User: A lysine on the XRE family transcriptional regulator from Corynebacterium offers a minibinder its charge, its hydrocarbon stem and its backbone. How do binder mutations affect this site?

Target: MGKTSVENFDAGKFRQIREAAGLSVTDLAKQSGISRGAISQWENGISTPSVARLTAVLAVLDSHASEVLDVVPTDFDLRTLRILSGLTRSDVATFLKLSESGWGDIERGTTPLSVARIEPLSKLLGTDQTTIVRAAQRTIDNNR

Starting binder: MRPLRSFPDAVREFLRRNPPDPDLPPFPGEDASLLEWLDFFNRNPARRADRIRFIRLVLRALRAER

The predicted pose of the binder on its target:
């Protein structure tokens, strides 16, 4: 069973984004549903958030994961990259002019991400095309 | 003000909400493409916080383009 902790989480950038939003650790905890203790440990570098927990706090902060990750891990699939970007399947589908089920098939690895969509998707998710290609391959491999 | 029914409408509304700031890189022009806007945000970390707000406004407009 693989862990889903966010490798390369930058605690200092996370704290800066929280402070820029005008929220205390307690405020963020209340609004995200994540414990104050967990958020404090992240900001002090004691622990790193899971993908799910990081996504929850970033939604409150109106921020992207790219603002708090130094390097995107090579083991992320397309679904994880989308979740960390704070975007729903419907959001990505709308941007790429796909049905939600069409994007869902790509995220499940049953339909490949077309070459023409690599660049737009990389720009939407705030990462480079190499990261998208690796994530797309990971998505296909995970379906096997 | 026009309803948010297209990408150009979203850009106009975004620019209205975010007036020029001389301490930050200037936004692309009103005629820049969606990909040019996204590329701008990705290359300019000082504007990174504005990126999420821009994307959400654009997606709202794109959904309204029925």
């Amino acid at each position: 069973m693989g862990k889903t902790s966010v490798e390369n989480f930058d605690a200092g950038k996370f704290r800066q984004i929280r402070e820029a939003a005008g929220l205390s650790v307690t405020d963020l905890a209340k609004q995200s549903g994540i414990s104050r203790g967990a958020i404090s440990q992240w900001e002090n570098g004691i622990s790193t958030p899971s993908v799910a927990r990081l996504t929850a706090v970033l939604a409150v902060l109106d921020s992207h994961a790219s603002e708090v990750l130094d390097v995107v891990p090579t083991d992320f699939d397309l679904r994880t990259l989308r979740i960390l970007s704070g975007l729903t399947r419907s959001d990505v589908a709308t941007f790429l002019k796909l049905s939600e089920s069409g994007w869902g098939d790509i995220e499940r690895g049953t339909t490949p991400l077309s070459v023409a969509r690599i660049e737009p998707l990389s720009k939407l998710l705030g990462t480079d095309q190499t990261t998208i290609v690796r994530a797309a391959q990971r998505t296909i491999d995970n379906n096997r | 003000m026009r309803p948010l029914r297209s990408f150009p409408d979203a850009v106009r509304e975004f620019l209205r909400r975010n007036p020029p700031d001389p301490d930050l890189p200037p936004f692309p022009g009103e005629d820049a493409s969606l990909l040019e806007w996204l590329d701008f945000f990705n290359r300019n970390p000082a504007r990174r916080a504005d990126r999420i707000r821009f994307i959400r406004l654009v997606l709202r407009a794109l959904r309204a383009e029925r």

Advisor: Every structure and binding change here is a model's prediction, not an observation. Each mutant is compared with its parent, the best design so far.

User: What about Ile52 to Thr with Leu59 to Phe, in binder helix 3? Ile52 grazes target Asp62, while Leu59 lies against target Asp91, Thr94 and Phe95.

Advisor: Predicted affinity decreases sharply, leaving no reliable pose. The ring may be too bulky for the leucine's place, though neither mutation is isolated.

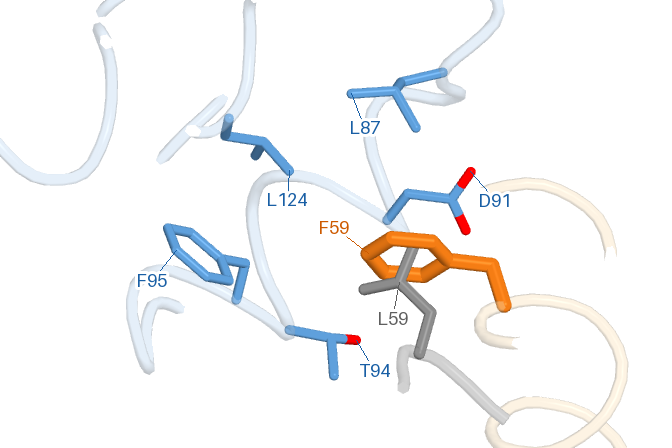
Leu59 to Phe near target Asp91, Thr94 and Phe95, with the old side chain gray, the new orange and target residues blue. These views use one predicted model apiece and draw its polar contacts as dashes; a bond that most other predictions lack is treated as absent in the text.

User: In helix 2, Leu35 touches target Pro120 and Lys123, and Leu38 meets target Phe95, Lys123 and Leu124. And Leu35 to Ile with Leu38 to Phe?

Advisor: That mutant is far less likely to bind, by the model. Its placement is uncertain, but both residues stay hydrophobic, suggesting that shape matters.

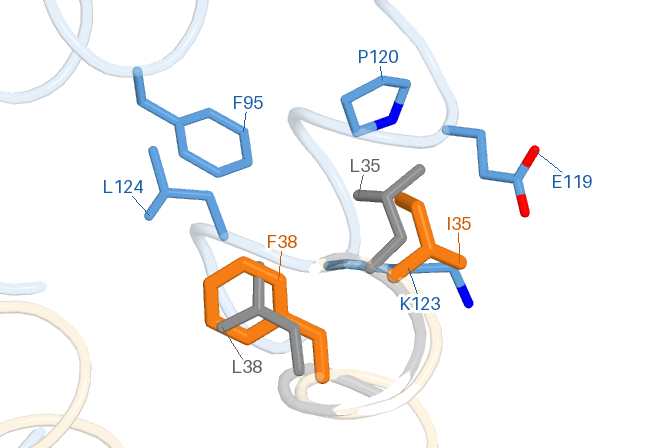
Leu35 to Ile and Leu38 to Phe, overlaid on the parent's pose by target Phe95, Pro120 and Lys123.

User: Ile52 to Val with Arg53 to Lys? Both originals just brush target Asp62.

Advisor: The pair is predicted to be harmless, without gain, so the parent stays. Val52 still brushes that aspartate, Lys53 has no lasting contact, and binder Arg48 leaves target Glu67. These positions seem to tolerate conservative changes.

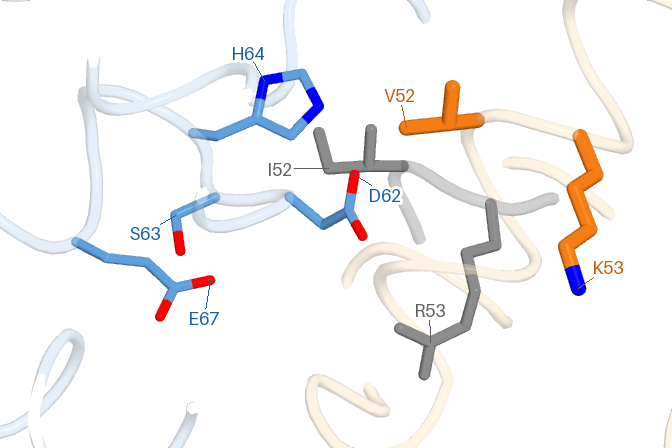
Ile52 to Val and Arg53 to Lys near target Asp62.

User: Asn42 to Leu with Ala49 to Leu? Asn42 hydrogen-bonds to the backbone of target Lys123; Ala49 has no regular partner.

Advisor: This is predicted to impair binding severely. No dependable complex emerges, perhaps because leucine's side chain cannot make that hydrogen bond.

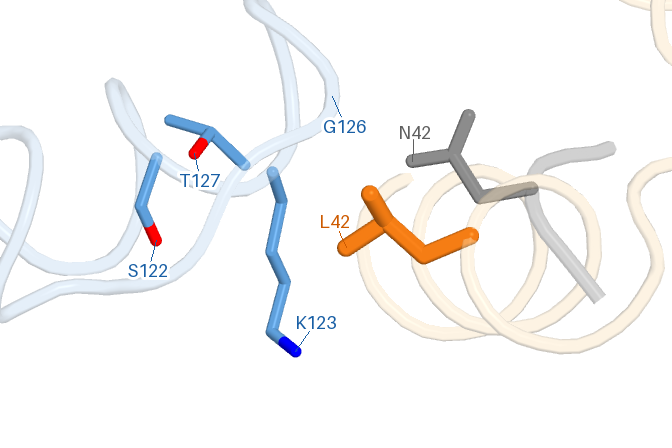
Asn42 to Leu beside target Lys123.

User: Suppose we change the unengaged Ala49 to Arg, and Ile55, which rests on target Leu124, to Val?

Advisor: Predicted affinity is about unchanged, and neither is kept. Arg49 hydrogen-bonds to the backbone of target Leu61, while the shorter Val55 only skims target Leu87 and Leu124. A gain and a loss may cancel.

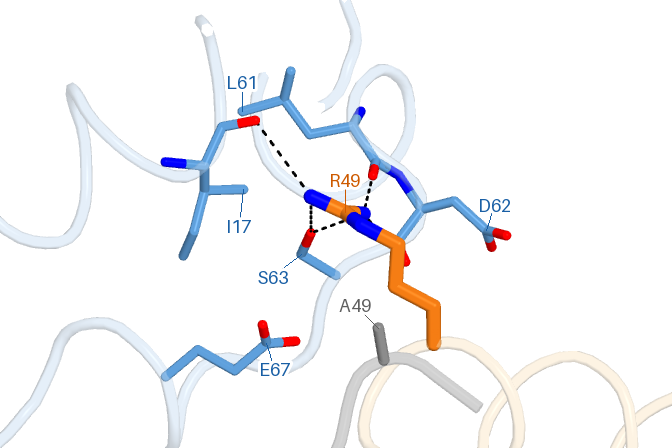
Ala49 to Arg near target Leu61 and Asp62.

User: Arg48 leans on target Glu67, and Arg51 hydrogen-bonds to the backbone of target Lys123 and Leu124. What of Arg48 to Lys with Arg51 to Tyr?

Advisor: Together they are predicted to be very harmful. The pose is unresolved; tyrosine plausibly cannot reproduce arginine's backbone bonds.

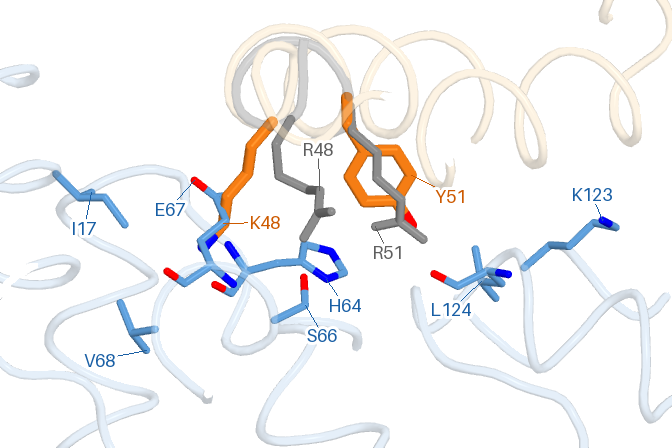
Arg48 to Lys and Arg51 to Tyr, overlaid on the parent's pose by target Glu67, Lys123 and Leu124.

User: Leu34 to Phe with Ile52 to Ala? Leu34 contacts target Phe95, and Ile52 skirts target Asp62.

Advisor: The mutant is about as likely to bind, by the model, so the parent stands. Binder Phe34 and Leu35 both meet target Phe95, while Ala52 loses touch. The isoleucine apparently contributes little.

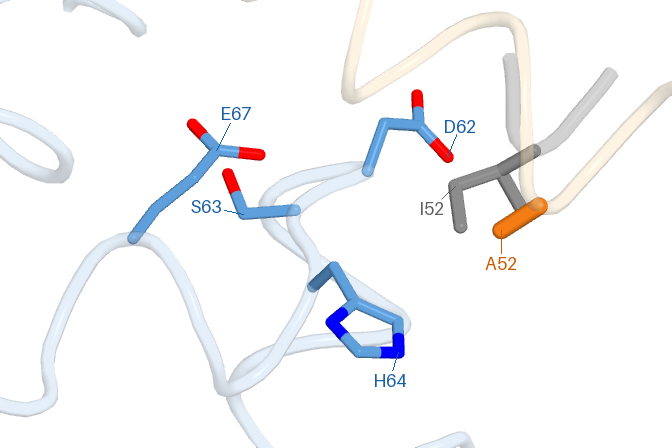
Ile52 to Ala near target Asp62.

User: How about Pro8 to Ala, in helix 1, with Ala49 to Arg? Neither original holds a target contact.

Advisor: Predicted affinity increases, and this becomes the parent. Arg49 lies against target Asp62, whose charge complements it. Ala8 stays off the interface but might steady its helix, so either could contribute.

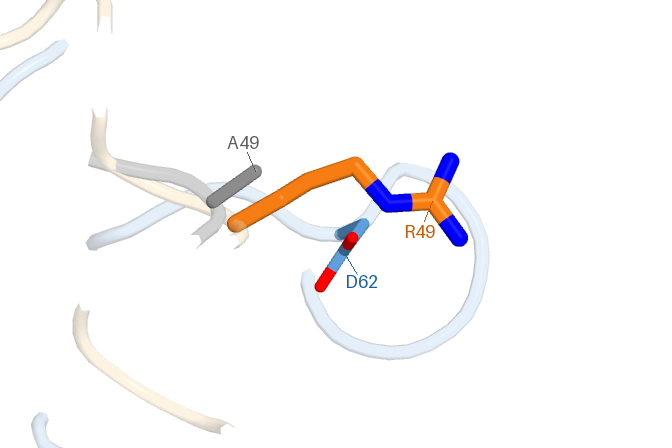
Ala49 to Arg by target Asp62, with the old binder overlaid on the new pose.

User: Leu35 to Lys with Leu38 to Phe? Both leucines touch target Phe95 and Lys123, and Leu35 also reaches target Pro120.

Advisor: By the model, binding becomes much less likely, with no trustworthy arrangement. A positive charge beside the target lysine, an oversized ring, or both could be responsible.

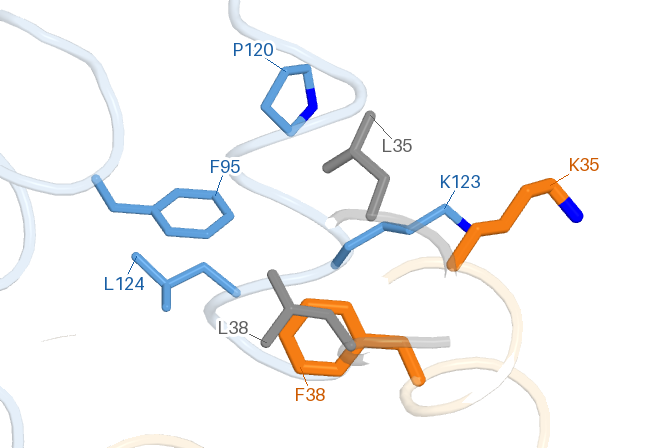
Leu35 to Lys and Leu38 to Phe near target Phe95, Pro120 and Lys123.

User: And Leu38 to Phe, at that same patch, with Arg49 to Glu, where arginine meets target Asp62?

Advisor: Predicted affinity decreases steeply, and the binder cannot be placed reliably. Glutamate may repel the aspartate. Every Phe38 mutant fares badly, which suggests crowding, although each carries another mutation.

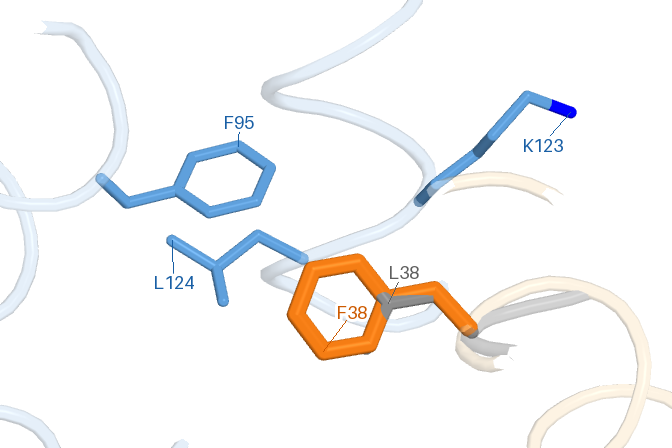
Leu38 to Phe, overlaid on the parent's pose by target Phe95, Lys123 and Leu124.

User: Ile55 sits on target Leu124, and binder Leu62 hardly reaches target Thr94. What do Ile55 to Thr and Leu62 to His do?

Advisor: They are predicted to impair binding greatly, leaving the contacts unclear. Since the similarly sized valine is tolerated at 55 alongside Arg49, added polarity is a plausible cause.

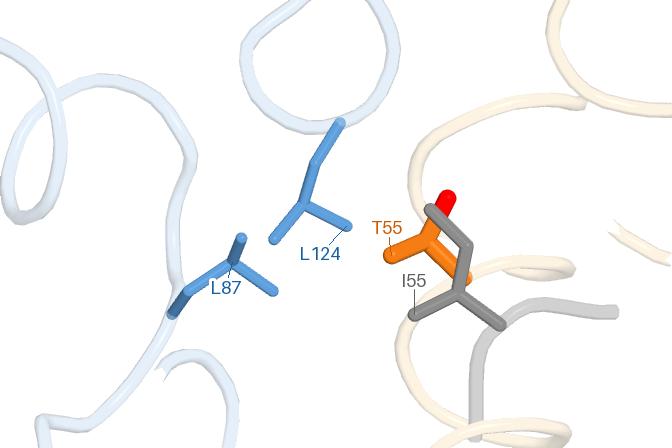
Ile55 to Thr near target Leu87 and Leu124.

User: Asp39 to Tyr with Arg48 to Ala? The originals form salt bridges with target Lys123 and Glu67, respectively.

Advisor: This pair is predicted to be highly harmful. No convincing pose remains, possibly because neither replacement can pair with a charge.

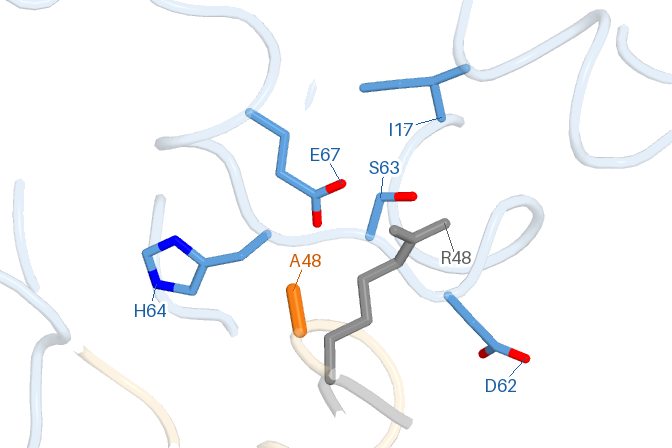
Arg48 to Ala near target Ile17 and Glu67.

User: Ile52 to Thr with Arg63 to Glu? Ile52 grazes target Asp62; Arg63 hydrogen-bonds to target Ser90 and forms a salt bridge with target Asp91.

Advisor: The mutant is much less likely to bind, by the model, and its geometry is uncertain. Position 52 tolerates other small residues, so I suspect repulsion between binder Glu63 and target Asp91, though Thr52 appears only in mutants that fare badly.

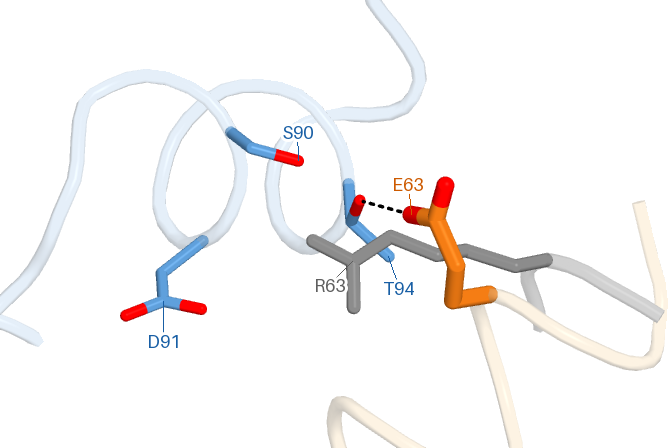
Arg63 to Glu near target Ser90, Asp91 and Thr94.

User: Leu34 to Lys with Asp39 to Glu? Leu34 touches target Phe95, and Asp39 pairs with target Lys123.

Advisor: These are predicted to improve binding, and both carry forward. Lys34 still touches target Phe95, though near the like charge of target Lys97, and Glu39 keeps contact but loses the salt bridge. Binder Leu35, Leu38 and Leu62 gain target Glu119, Leu124 and Phe95, respectively, while binder Arg48, Ile55 and Leu59 lose target Glu67, Leu124 and Phe95. These mixed shifts don't explain the gain.

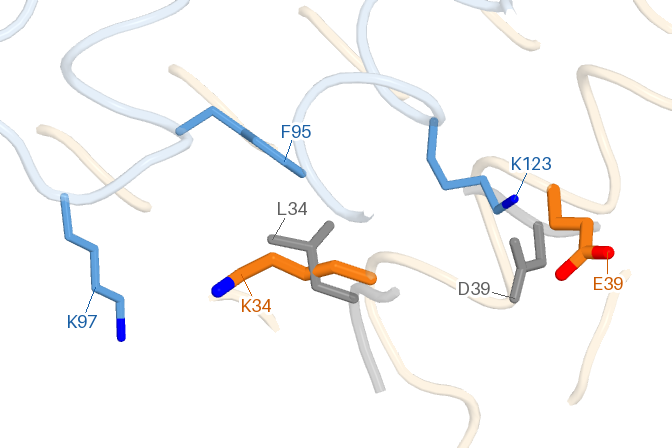
Leu34 to Lys and Asp39 to Glu near target Phe95, Lys97 and Lys123.

User: Leu35 now meets target Glu119, Pro120 and Lys123, and Arg48 hydrogen-bonds to target Ser63. What about Leu35 to Asp with Arg48 to Phe?

Advisor: There is a large decrease in predicted affinity, without a credible pose. Aspartate probably suits the leucine's nonpolar contacts poorly, and phenylalanine cannot supply the hydrogen bond.

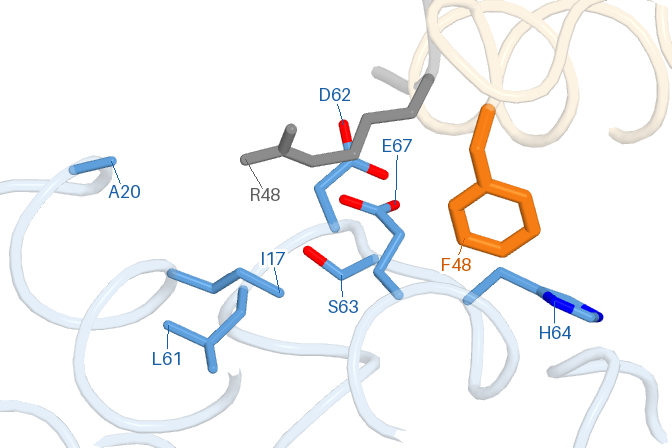
Arg48 to Phe near target Ser63 and Glu67.

User: Arg48 to Ala with Arg51 to Lys? The first arginine bonds to target Ser63, the second to the backbone of target Lys123 and Leu124.

Advisor: That is predicted to impair binding, so the parent stays. Lys51 preserves the backbone bonds, but Ala48 merely brushes target Glu67, and binder Leu62 leaves target Phe95. Losing Arg48's reach may be the cost.

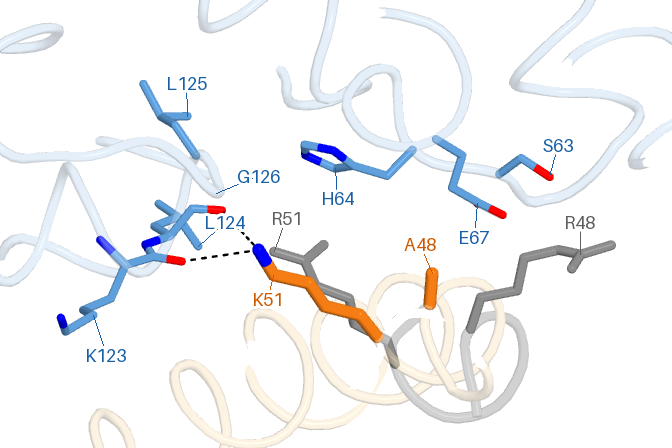
Arg48 to Ala and Arg51 to Lys near target Ser63, Glu67, Lys123 and Leu124.

User: Leu15 to Arg with Glu39 to Asp? Leu15, in helix 1, is off the interface, and Glu39 rests against target Lys123.

Advisor: The pair is predicted to be helpful and is kept. Asp39 restores the salt bridge, while Arg15 makes no lasting contact. Binder Arg53 forms a salt bridge with target Asp62, binder Arg48 and Ile55 regain target Glu67 and Leu124, and binder Leu35 leaves target Glu119. Better charge pairing may help, but the opposite swap at 39 also accompanies a gain, so aspartate alone cannot take credit.

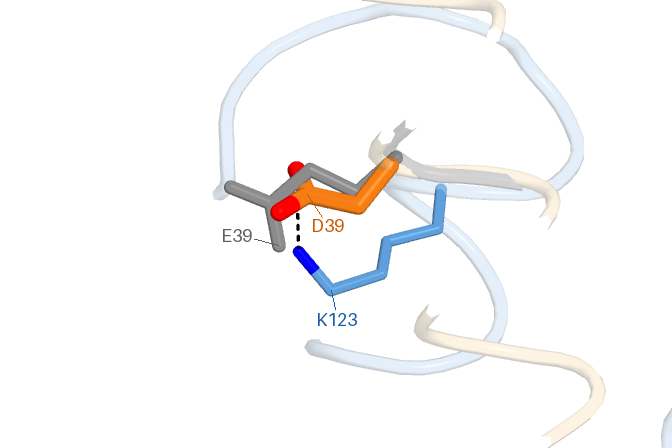
Glu39 to Asp beside target Lys123.

User: Which design is best overall?

Advisor: That one, with predicted affinity far above the start. It carries Pro8 to Ala, Leu15 to Arg, Leu34 to Lys and Ala49 to Arg.

Final binder: MRPLRSFADAVREFRRRNPPDPDLPPFPGEDASKLEWLDFFNRNPARRRDRIRFIRLVLRALRAER

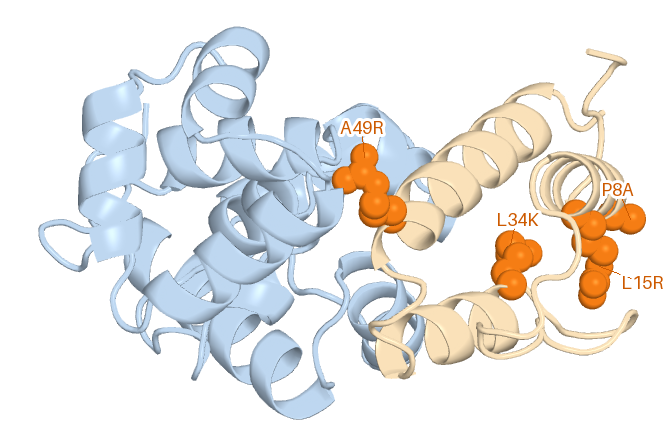
The final complex, with the target pale blue, the binder pale orange and side chains that differ from the start as orange spheres.

User: What does this target want from a binder?

Advisor: The predictions favor aliphatic side chains, binder Leu35, Leu38, Ile55, Leu59 and Leu62, over the patch around target Phe95 and Leu124. Target Lys123 is best met by an acid at binder position 39, with binder Asn42 and Arg51 donating hydrogen bonds to its backbone. Binder arginines suit the surrounding acids: 48 at target Glu67, 49 and 53 at target Asp62, and 63 at target Asp91.

Binder positions 34 and 52 allow some variety. The predictions disfavor aromatic rings at 38, 39, 48, 51 and 59, polar replacements at 35, 55 and 62, acids at 49 and 63, and losing the donors at 42 and 48. Because the mutations come in pairs, each single-position preference remains an inference.